# A nanobody against a RimI-like acetylase, one round at a time

The target is the ribosomal protein S18 acetylase RimI-like enzyme from Granulicella.

Target sequence: MPFDEISLRRATVDDAPALSIVGAGTTLETFAGLVDGQSLLQHCEKNHSVAAYNNYLTTPDTQAWLAVMQPGNAPIGYILVTPPDLPLDDITPDDIELKRIYLFARFQGTGTGRLLMNKAVEIARESRKKRLLLGVNAENEQALSFYYRNGFTKAGVRKFQVGDTLCDDFILAHPL

Starting nanobody: EVQLVESGGGLVQAGGSLRLSCVASGISISGRRLAWYRQPPGNERDWVATIFKRYTYYADSVKGRFTVSRDNAKNTLYLQMNSLEPEDTATYYCWDQRDEIWGQGTLVTVSS

Here is the predicted structure of the unmutated complex.
Amino acid sequence: MPFDEISLRRATVDDAPALSIVGAGTTLETFAGLVDGQSLLQHCEKNHSVAAYNNYLTTPDTQAWLAVMQPGNAPIGYILVTPPDLPLDDITPDDIELKRIYLFARFQGTGTGRLLMNKAVEIARESRKKRLLLGVNAENEQALSFYYRNGFTKAGVRKFQVGDTLCDDFILAHPL
Amino acid sequence: EVQLVESGGGLVQAGGSLRLSCVASGISISGRRLAWYRQPPGNERDWVATIFKRYTYYADSVKGRFTVSRDNAKNTLYLQMNSLEPEDTATYYCWDQRDEIWGQGTLVTVSS
């Protein structure tokens, strides 16, 4: 596997179909066995549609970046960074949210996850933010371990709707 | 079922005012990041204004003329539009970021 051929690039509206596919694919891979399958499919159809990603790509202060594999630029992972919308009492305009960070399992352990996280932190710092926030399913042990290693700590909890399933999430914070 | 329903659009002369409403059902709007977008005829949907908690944000083209607000008791988002210009003619949509839900839209036509 030629891991040296992985690169990050900022998505444009032309990338909404790629984000839809990689978003749905990585979501299915991540949550299979944690969330009811019908709920997971409903979530992918609604929240990982081409239309959903078009909307994000045209929203102010929102960026998506793709991890792509050479040759051919196949999408293998992505991040989505947005203004915050998490139920924490102390959120201010100085906060920013890593709304999504996903990478297909085949490419985990290659340093690509850290490249994606570093890009999210870079975006936050370039935007002069003080704190990077995210929500994560409380049962996603692999993701929690990854975030804790990358300087996040628990800041709160939330309920998160996936299709007809209501999930328990932690809210994590990274000082910048 | 989660729904957002806009109302208050119509025909208004340049310099006039309108107030748009977006009533939510199936969710509470309290504390959420909610936005107004508009789609001028034959064009793409453009961001107009956002409210999140006590914070409000506006596109440069509407700053000082439009005000976004909400009434949590009525579960309703508002857009007060003053000093309307023909360029404000569009279908206006409300949007809930958390659940990624759009309303059906309400048409505003500003005549010269």

Every structure here, and every shift in binding, comes from computation and not from an experiment.

## CDR2 and the middle of CDR3

Q: Two mutations open the first round: serine in place of Tyr55 in CDR2, and phenylalanine in place of Gln97 in CDR3. Does the pair help?

A: Yes, the variant is predicted to rank higher than the start and becomes the incumbent. Tyr55 lay against the target's Thr92 and Pro93, and Ser55 gives that contact up. Gln97 used its side chain to hydrogen-bond the backbone of the target's Pro83. Phe97 instead packs on the target's Tyr56 and Thr59, while its own backbone hydrogen-bonds Lys99. The binder's Trp95 and Trp102 also gain contacts, with Ala52 and Ala51. A plausible reason is that an aromatic ring suits the Tyr56 surface better than a polar amide, though the two mutations were not separated.

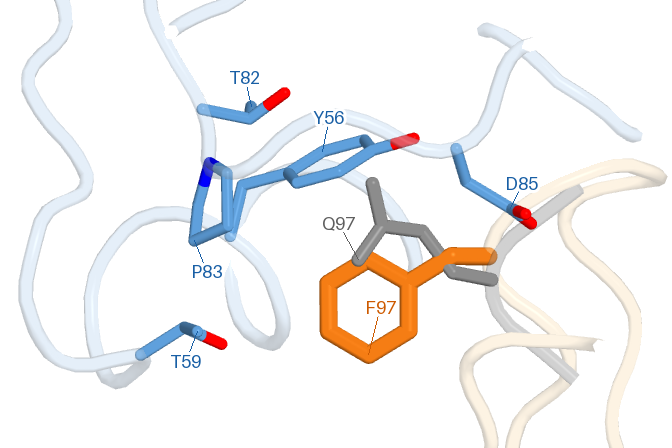
Phenylalanine (orange) in place of the binder's Gln97 (gray), with target residues including Tyr56, Thr59 and Pro83 in blue. Each close-up shows one of several predicted models, with close polar atoms joined by dashes; some don't hold up in repeat predictions, and the text doesn't count them.

## The two ends of CDR3

Q: What if asparagine takes the place of Trp95 and phenylalanine the place of Glu100?

A: This pair is expected to rank lower, so the incumbent stays. In the incumbent, Trp95 packs on the target's Ala52, Asn55 and Tyr56. Glu100 hydrogen-bonds the target's Asn47 and Tyr56 and forms a salt bridge with its Arg100. The model finds no reliable placement for the variant, so its new contacts can't be read. One likely cost is charge: Phe100 cannot pair with the target's Arg100.

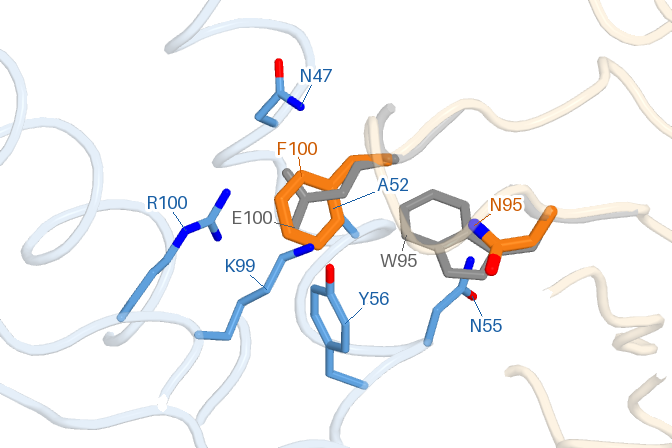
Asparagine in place of Trp95 and phenylalanine in place of Glu100, laid onto the incumbent's pose near the target's Asn47, Tyr56 and Arg100.

Q: Can leucine stand in for Phe97 while valine stands in for Ile101?

A: The computed answer is a much lower rank, and the incumbent is kept. Phe97 covers the target's Tyr56 and Thr59, and Ile101 rests on the target's Lys46. Both replacements are still hydrophobic, so greasiness alone does not seem to be enough. Leucine has no aromatic ring to set against Tyr56, which may matter, but the variant's binding arrangement is unsettled and the pair can't be pulled apart.

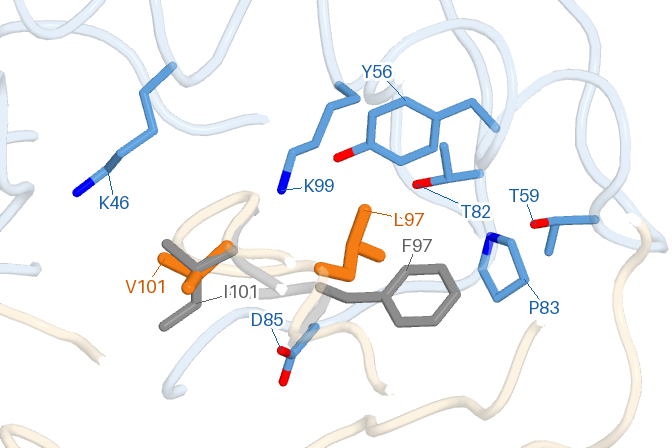
Leucine in place of Phe97 and valine in place of Ile101, laid onto the incumbent's pose near the target's Lys46, Tyr56 and Thr59.

## The charged stretch of CDR3

Q: Next come proline in place of Arg98 and glutamate in place of Asp99. How does the design respond?

A: It is predicted to rank far lower, and the incumbent holds. Arg98 forms a salt bridge with the target's Asp85, packs against it and also hydrogen-bonds it through the backbone. Asp99 offers a backbone hydrogen bond to the target's Asn47. Proline carries no charge to answer Asp85, a probable part of the loss. Glutamate keeps the charge of Asp99, and its share of the blame is unknown.

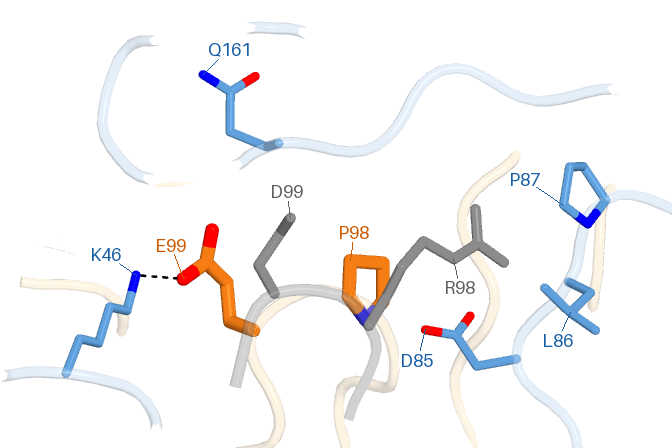
Proline in place of Arg98 and glutamate in place of Asp99, near the target's Lys46 and Asp85.

Q: Does the binder tolerate glycine in place of Lys53 in CDR2 together with glycine in place of Phe97 in CDR3?

A: Far from it, according to the model: the rank is much lower and the incumbent remains. Lys53 makes only a slight contact with the target's Ile91, whereas Phe97 packs on Tyr56 and Thr59. Glycine has no side chain to cover that surface, so the change at 97 is the easier one to suspect. The round itself does not isolate it.

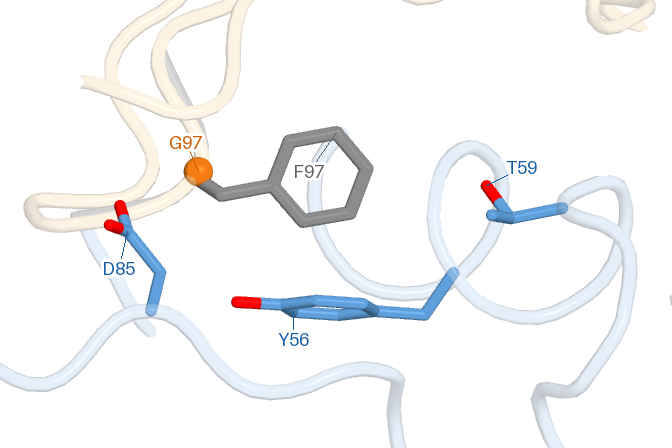
Glycine in place of Phe97, laid onto the incumbent's pose beside the target's Tyr56, Thr59 and Asp85.

Q: How about threonine in place of Arg98, with valine in place of Ile101?

A: Again the variant is computed to rank much lower, leaving the incumbent unchanged. Threonine is small and uncharged, so the salt bridge to the target's Asp85 cannot form, which probably hurts. Valine is a modest trim of the side chain resting on the target's Lys46. No dependable interface emerges for the variant to show what either residue does.

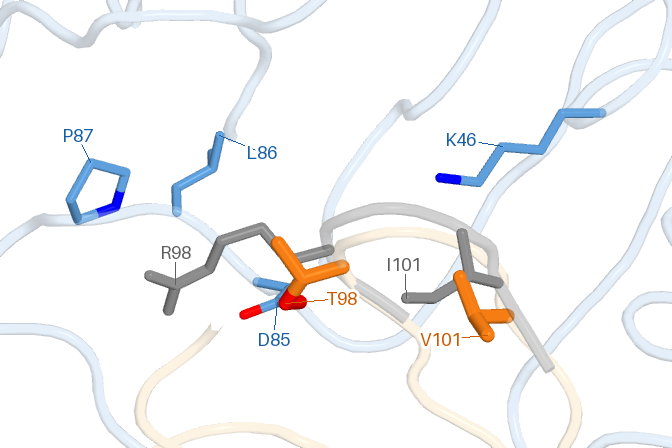
Threonine in place of Arg98 and valine in place of Ile101, near the target's Lys46 and Asp85.

Q: And tryptophan in place of Glu100, with leucine in place of Ile101?

A: This one also falls far below the incumbent in the predictions and is dropped. Glu100 sits among the target's Asn47, Tyr56 and Arg100, bonding to all of them. Tryptophan is large and neutral, so it presumably loses the pairing with Arg100. Leucine is close to isoleucine in size and character, and the contacts give no clear verdict on it.

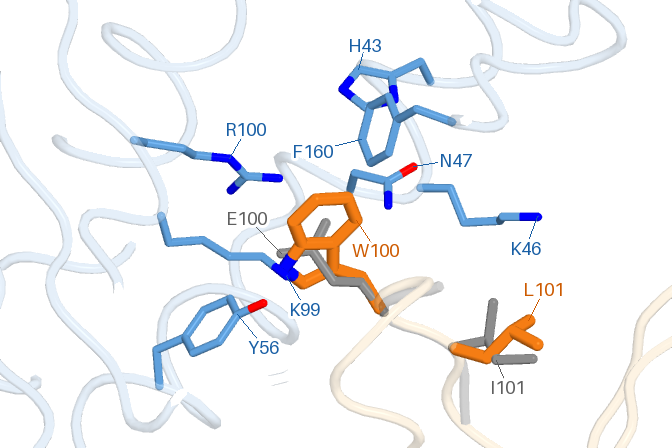
Tryptophan in place of Glu100 and leucine in place of Ile101, laid onto the incumbent's pose near the target's Lys46, Asn47 and Arg100.

Q: Suppose histidine replaces Arg98 and glutamate replaces Ile101, next to the target's Lys46. Is that an improvement?

A: The design is predicted to rank far lower, and the incumbent carries on. On paper, a glutamate near Lys46 looks attractive, since the charges are opposite. Histidine, however, is a shorter and usually weaker positive partner for the target's Asp85 than arginine, which may account for some of the drop. Whether Glu101 helps or harms can't be told from this pair.

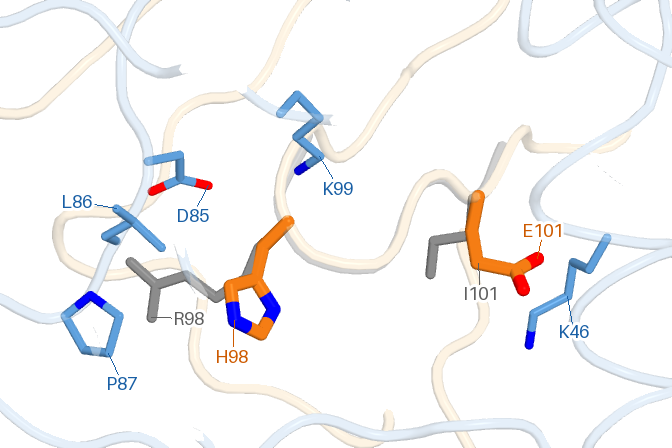
Histidine in place of Arg98 and glutamate in place of Ile101, laid onto the incumbent's pose near the target's Lys46 and Asp85.

## CDR1, CDR2 and the proline loop

Q: What follows from alanine in place of Arg33 in CDR1 and tyrosine in place of Asp99 in CDR3?

A: A much lower predicted rank follows, so the incumbent stays put. Arg33 packs on the target's Pro83 and Asp85, and its side chain hydrogen-bonds the backbone of Pro84. Alanine is too short and too plain to replace that reach, a likely reason for the fall. Tyrosine also swaps a small acid for a bulky ring near the target's Asn47, so the cause remains shared.

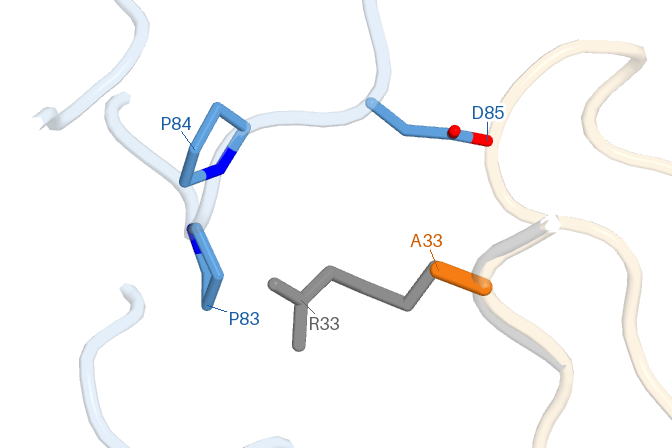
Alanine in place of Arg33, laid onto the incumbent's pose beside the target's Pro83, Pro84 and Asp85.

Q: Can serine replace Gly31 in CDR1 while asparagine replaces Phe52 in CDR2?

A: The model says this ranks far lower, and the incumbent is retained. Gly31 has no lasting contact with the target, while Phe52 packs on its Ile91. Asparagine is polar and a poor match for a hydrophobic isoleucine, which could explain the result. Serine at 31 may still matter in some way the contacts don't reveal.

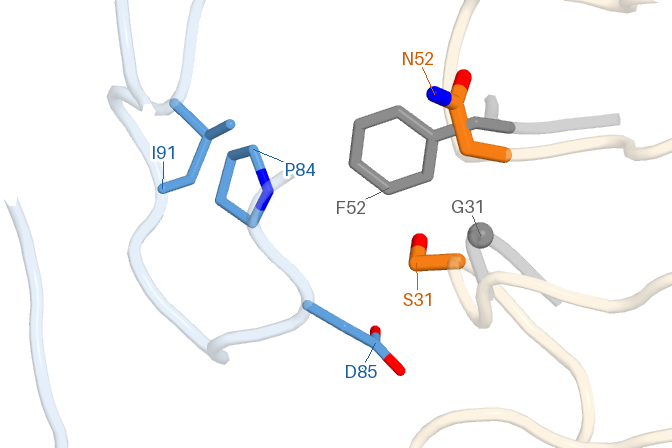
Serine in place of Gly31 and asparagine in place of Phe52, near the target's Pro84, Asp85 and Ile91.

## Around the target's Lys46

Q: Now threonine takes the place of Ser28 in CDR1, and glycine the place of Ile101 in CDR3. What happens?

A: The variant is predicted to rank far higher and becomes the new incumbent. Residue 28 has no steady contact with the target before or after. At 101, the packing on the target's Lys46 shrinks to a faint touch, yet the binder's neighboring Asp99 gains a salt bridge with that same lysine. Perhaps removing the bulky side chain frees Lys46 to pair with Asp99. That makes Gly101 the likelier contributor, though the round does not test it alone.

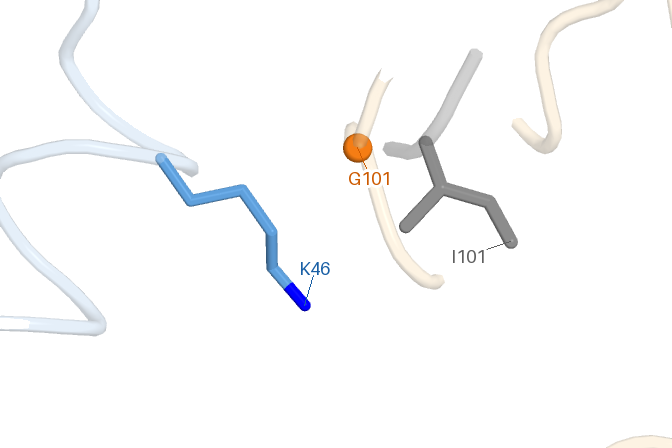
Glycine in place of Ile101, beside the target's Lys46.

Q: From this incumbent, do glutamine in place of Arg98 and aspartate in place of Glu100 hold up?

A: They don't in the predictions, where the pair ranks far lower and is not carried forward. Glutamine has no charge for the target's Asp85. Aspartate keeps the negative charge of Glu100 but is shorter, so it may fall short of the target's Arg100. Either change could be responsible.

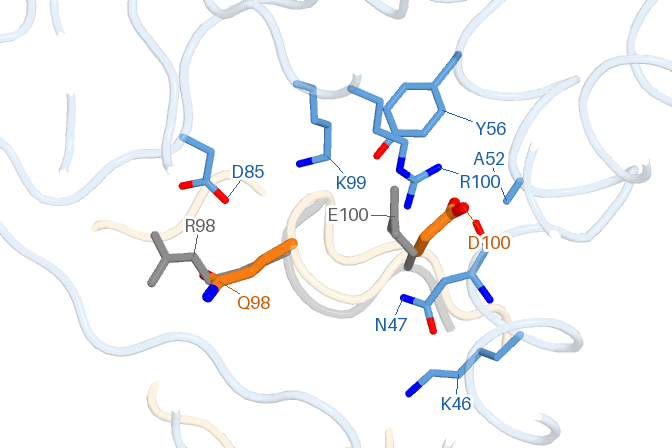
Glutamine in place of Arg98 and aspartate in place of Glu100, laid onto the incumbent's pose near the target's Asn47, Asp85 and Arg100.

Q: What about glutamate in place of Phe52 and isoleucine in place of Asp99?

A: The predicted rank is far lower, and the incumbent survives. Phe52 packs on the target's Ile91, where a charged side chain is a poor substitute. Asp99 now holds the salt bridge with the target's Lys46, which isoleucine cannot make. Both losses are plausible causes, and no trustworthy pose separates them.

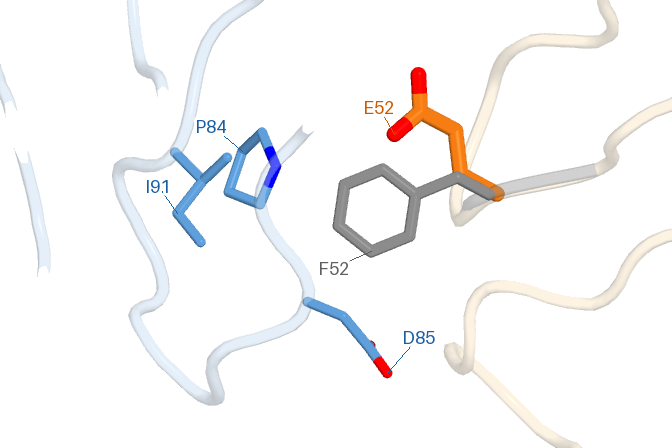
Glutamate in place of Phe52, laid onto the incumbent's pose near the target's Pro84, Asp85 and Ile91.

## The arginines and the aromatic of CDR3

Q: Could tryptophan serve in place of Arg33, with lysine in place of Arg98?

A: Computation puts this far lower, so the incumbent is untouched. Lysine preserves the positive charge facing the target's Asp85, so charge at 98 is evidently not a guarantee of success. Tryptophan removes the positive charge at 33, where arginine touches Pro83 and Asp85, and that may be the larger problem. The pairing leaves this open.

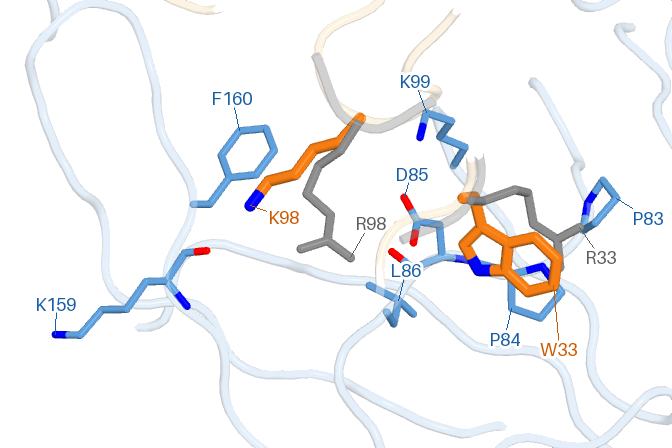
Tryptophan in place of Arg33 and lysine in place of Arg98, laid onto the incumbent's pose near the target's Pro83, Pro84 and Asp85.

Q: Do histidine in place of Arg33 and tryptophan in place of Phe97 fare any differently?

A: No, they too are predicted to rank far lower, and the incumbent stands. Tryptophan is aromatic like phenylalanine but larger, and may not fit over the target's Tyr56 and Thr59. Histidine is smaller than arginine and less reliably charged. The contacts can't say which matters more.

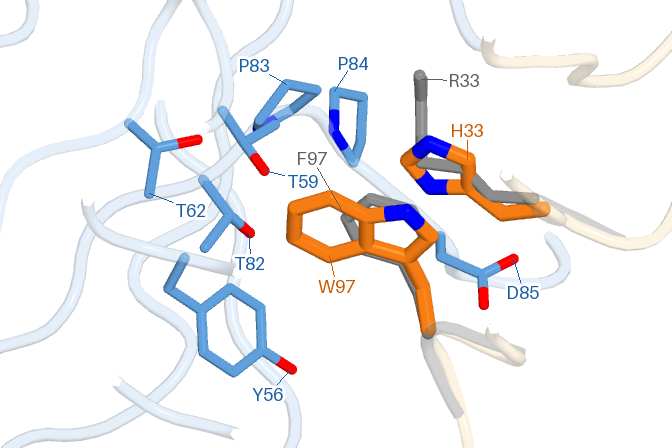
Histidine in place of Arg33 and tryptophan in place of Phe97, laid onto the incumbent's pose near the target's Tyr56, Thr59 and Asp85.

Q: Is tyrosine acceptable in place of both Phe97 and Glu100?

A: The double change is expected to rank far lower, and the incumbent is kept. At 97, tyrosine adds only a hydroxyl to the ring, so its effect is hard to judge. At 100, it removes the negative charge that pairs with the target's Arg100, the more obvious loss.

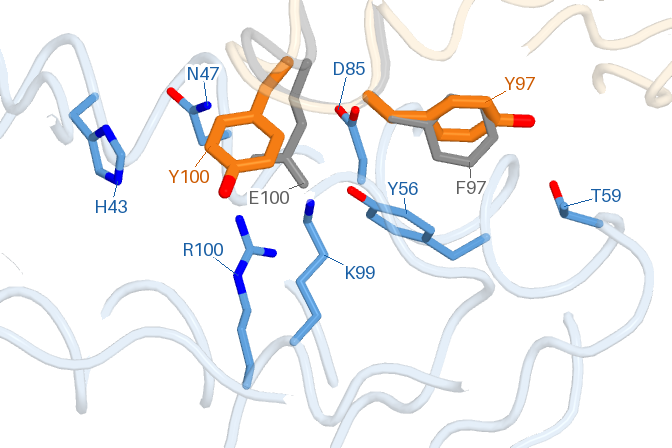
Tyrosine in place of Phe97 and of Glu100, laid onto the incumbent's pose near the target's Asn47, Tyr56 and Arg100.

## The best design

The best design is the incumbent from the round that brought in Thr28 and Gly101, which also carries Ser55 and Phe97. It is predicted to rank far higher than the start, with moderate confidence in its modelled interface.

Best design: EVQLVESGGGLVQAGGSLRLSCVASGITISGRRLAWYRQPPGNERDWVATIFKRSTYYADSVKGRFTVSRDNAKNTLYLQMNSLEPEDTATYYCWDFRDEGWGQGTLVTVSS

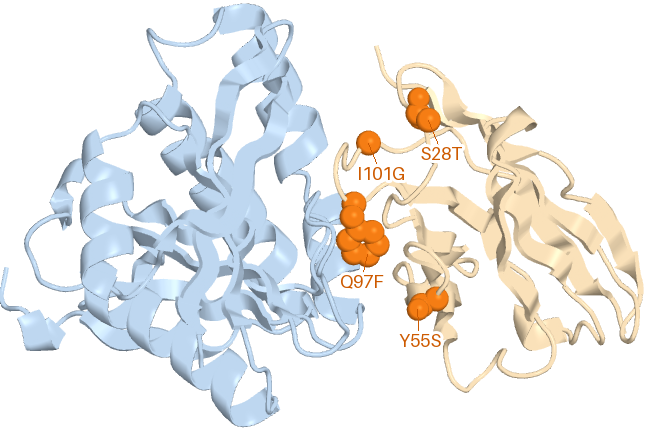
The whole complex, with the target in pale blue, the binder in pale orange and the side chains that differ from the start as orange spheres.

## What this target wants from a binder

The predictions favor a CDR3 that matches the target's charges. Position 98 favors arginine facing Asp85: proline, threonine, histidine, glutamine and even lysine all came with losses, each beside a second mutation. Position 100 favors glutamate for Asn47, Tyr56 and Arg100, and neither aromatics nor the shorter aspartate replaced it. Aspartate at 99 suits Lys46, especially with glycine at 101, where larger side chains did not match that gain.

Between those charges, the surface favors aromatic side chains. Phenylalanine at 97 is the best seen over Tyr56 and Thr59; leucine, glycine, tryptophan and tyrosine all appeared in weaker-ranked pairs. Tryptophan at 95 and phenylalanine at 52 also look worth keeping, against Tyr56 and Ile91 respectively, and polar replacements there are best avoided. In CDR1, arginine at 33 suits the stretch from Pro83 to Asp85 better than alanine, tryptophan or histidine appeared to.

One loose end is the binder's Asp96, which sits near the target's Asp85 with the same charge and was never changed. Because the mutations came in pairs, these are leanings, and single changes would be the way to firm them up.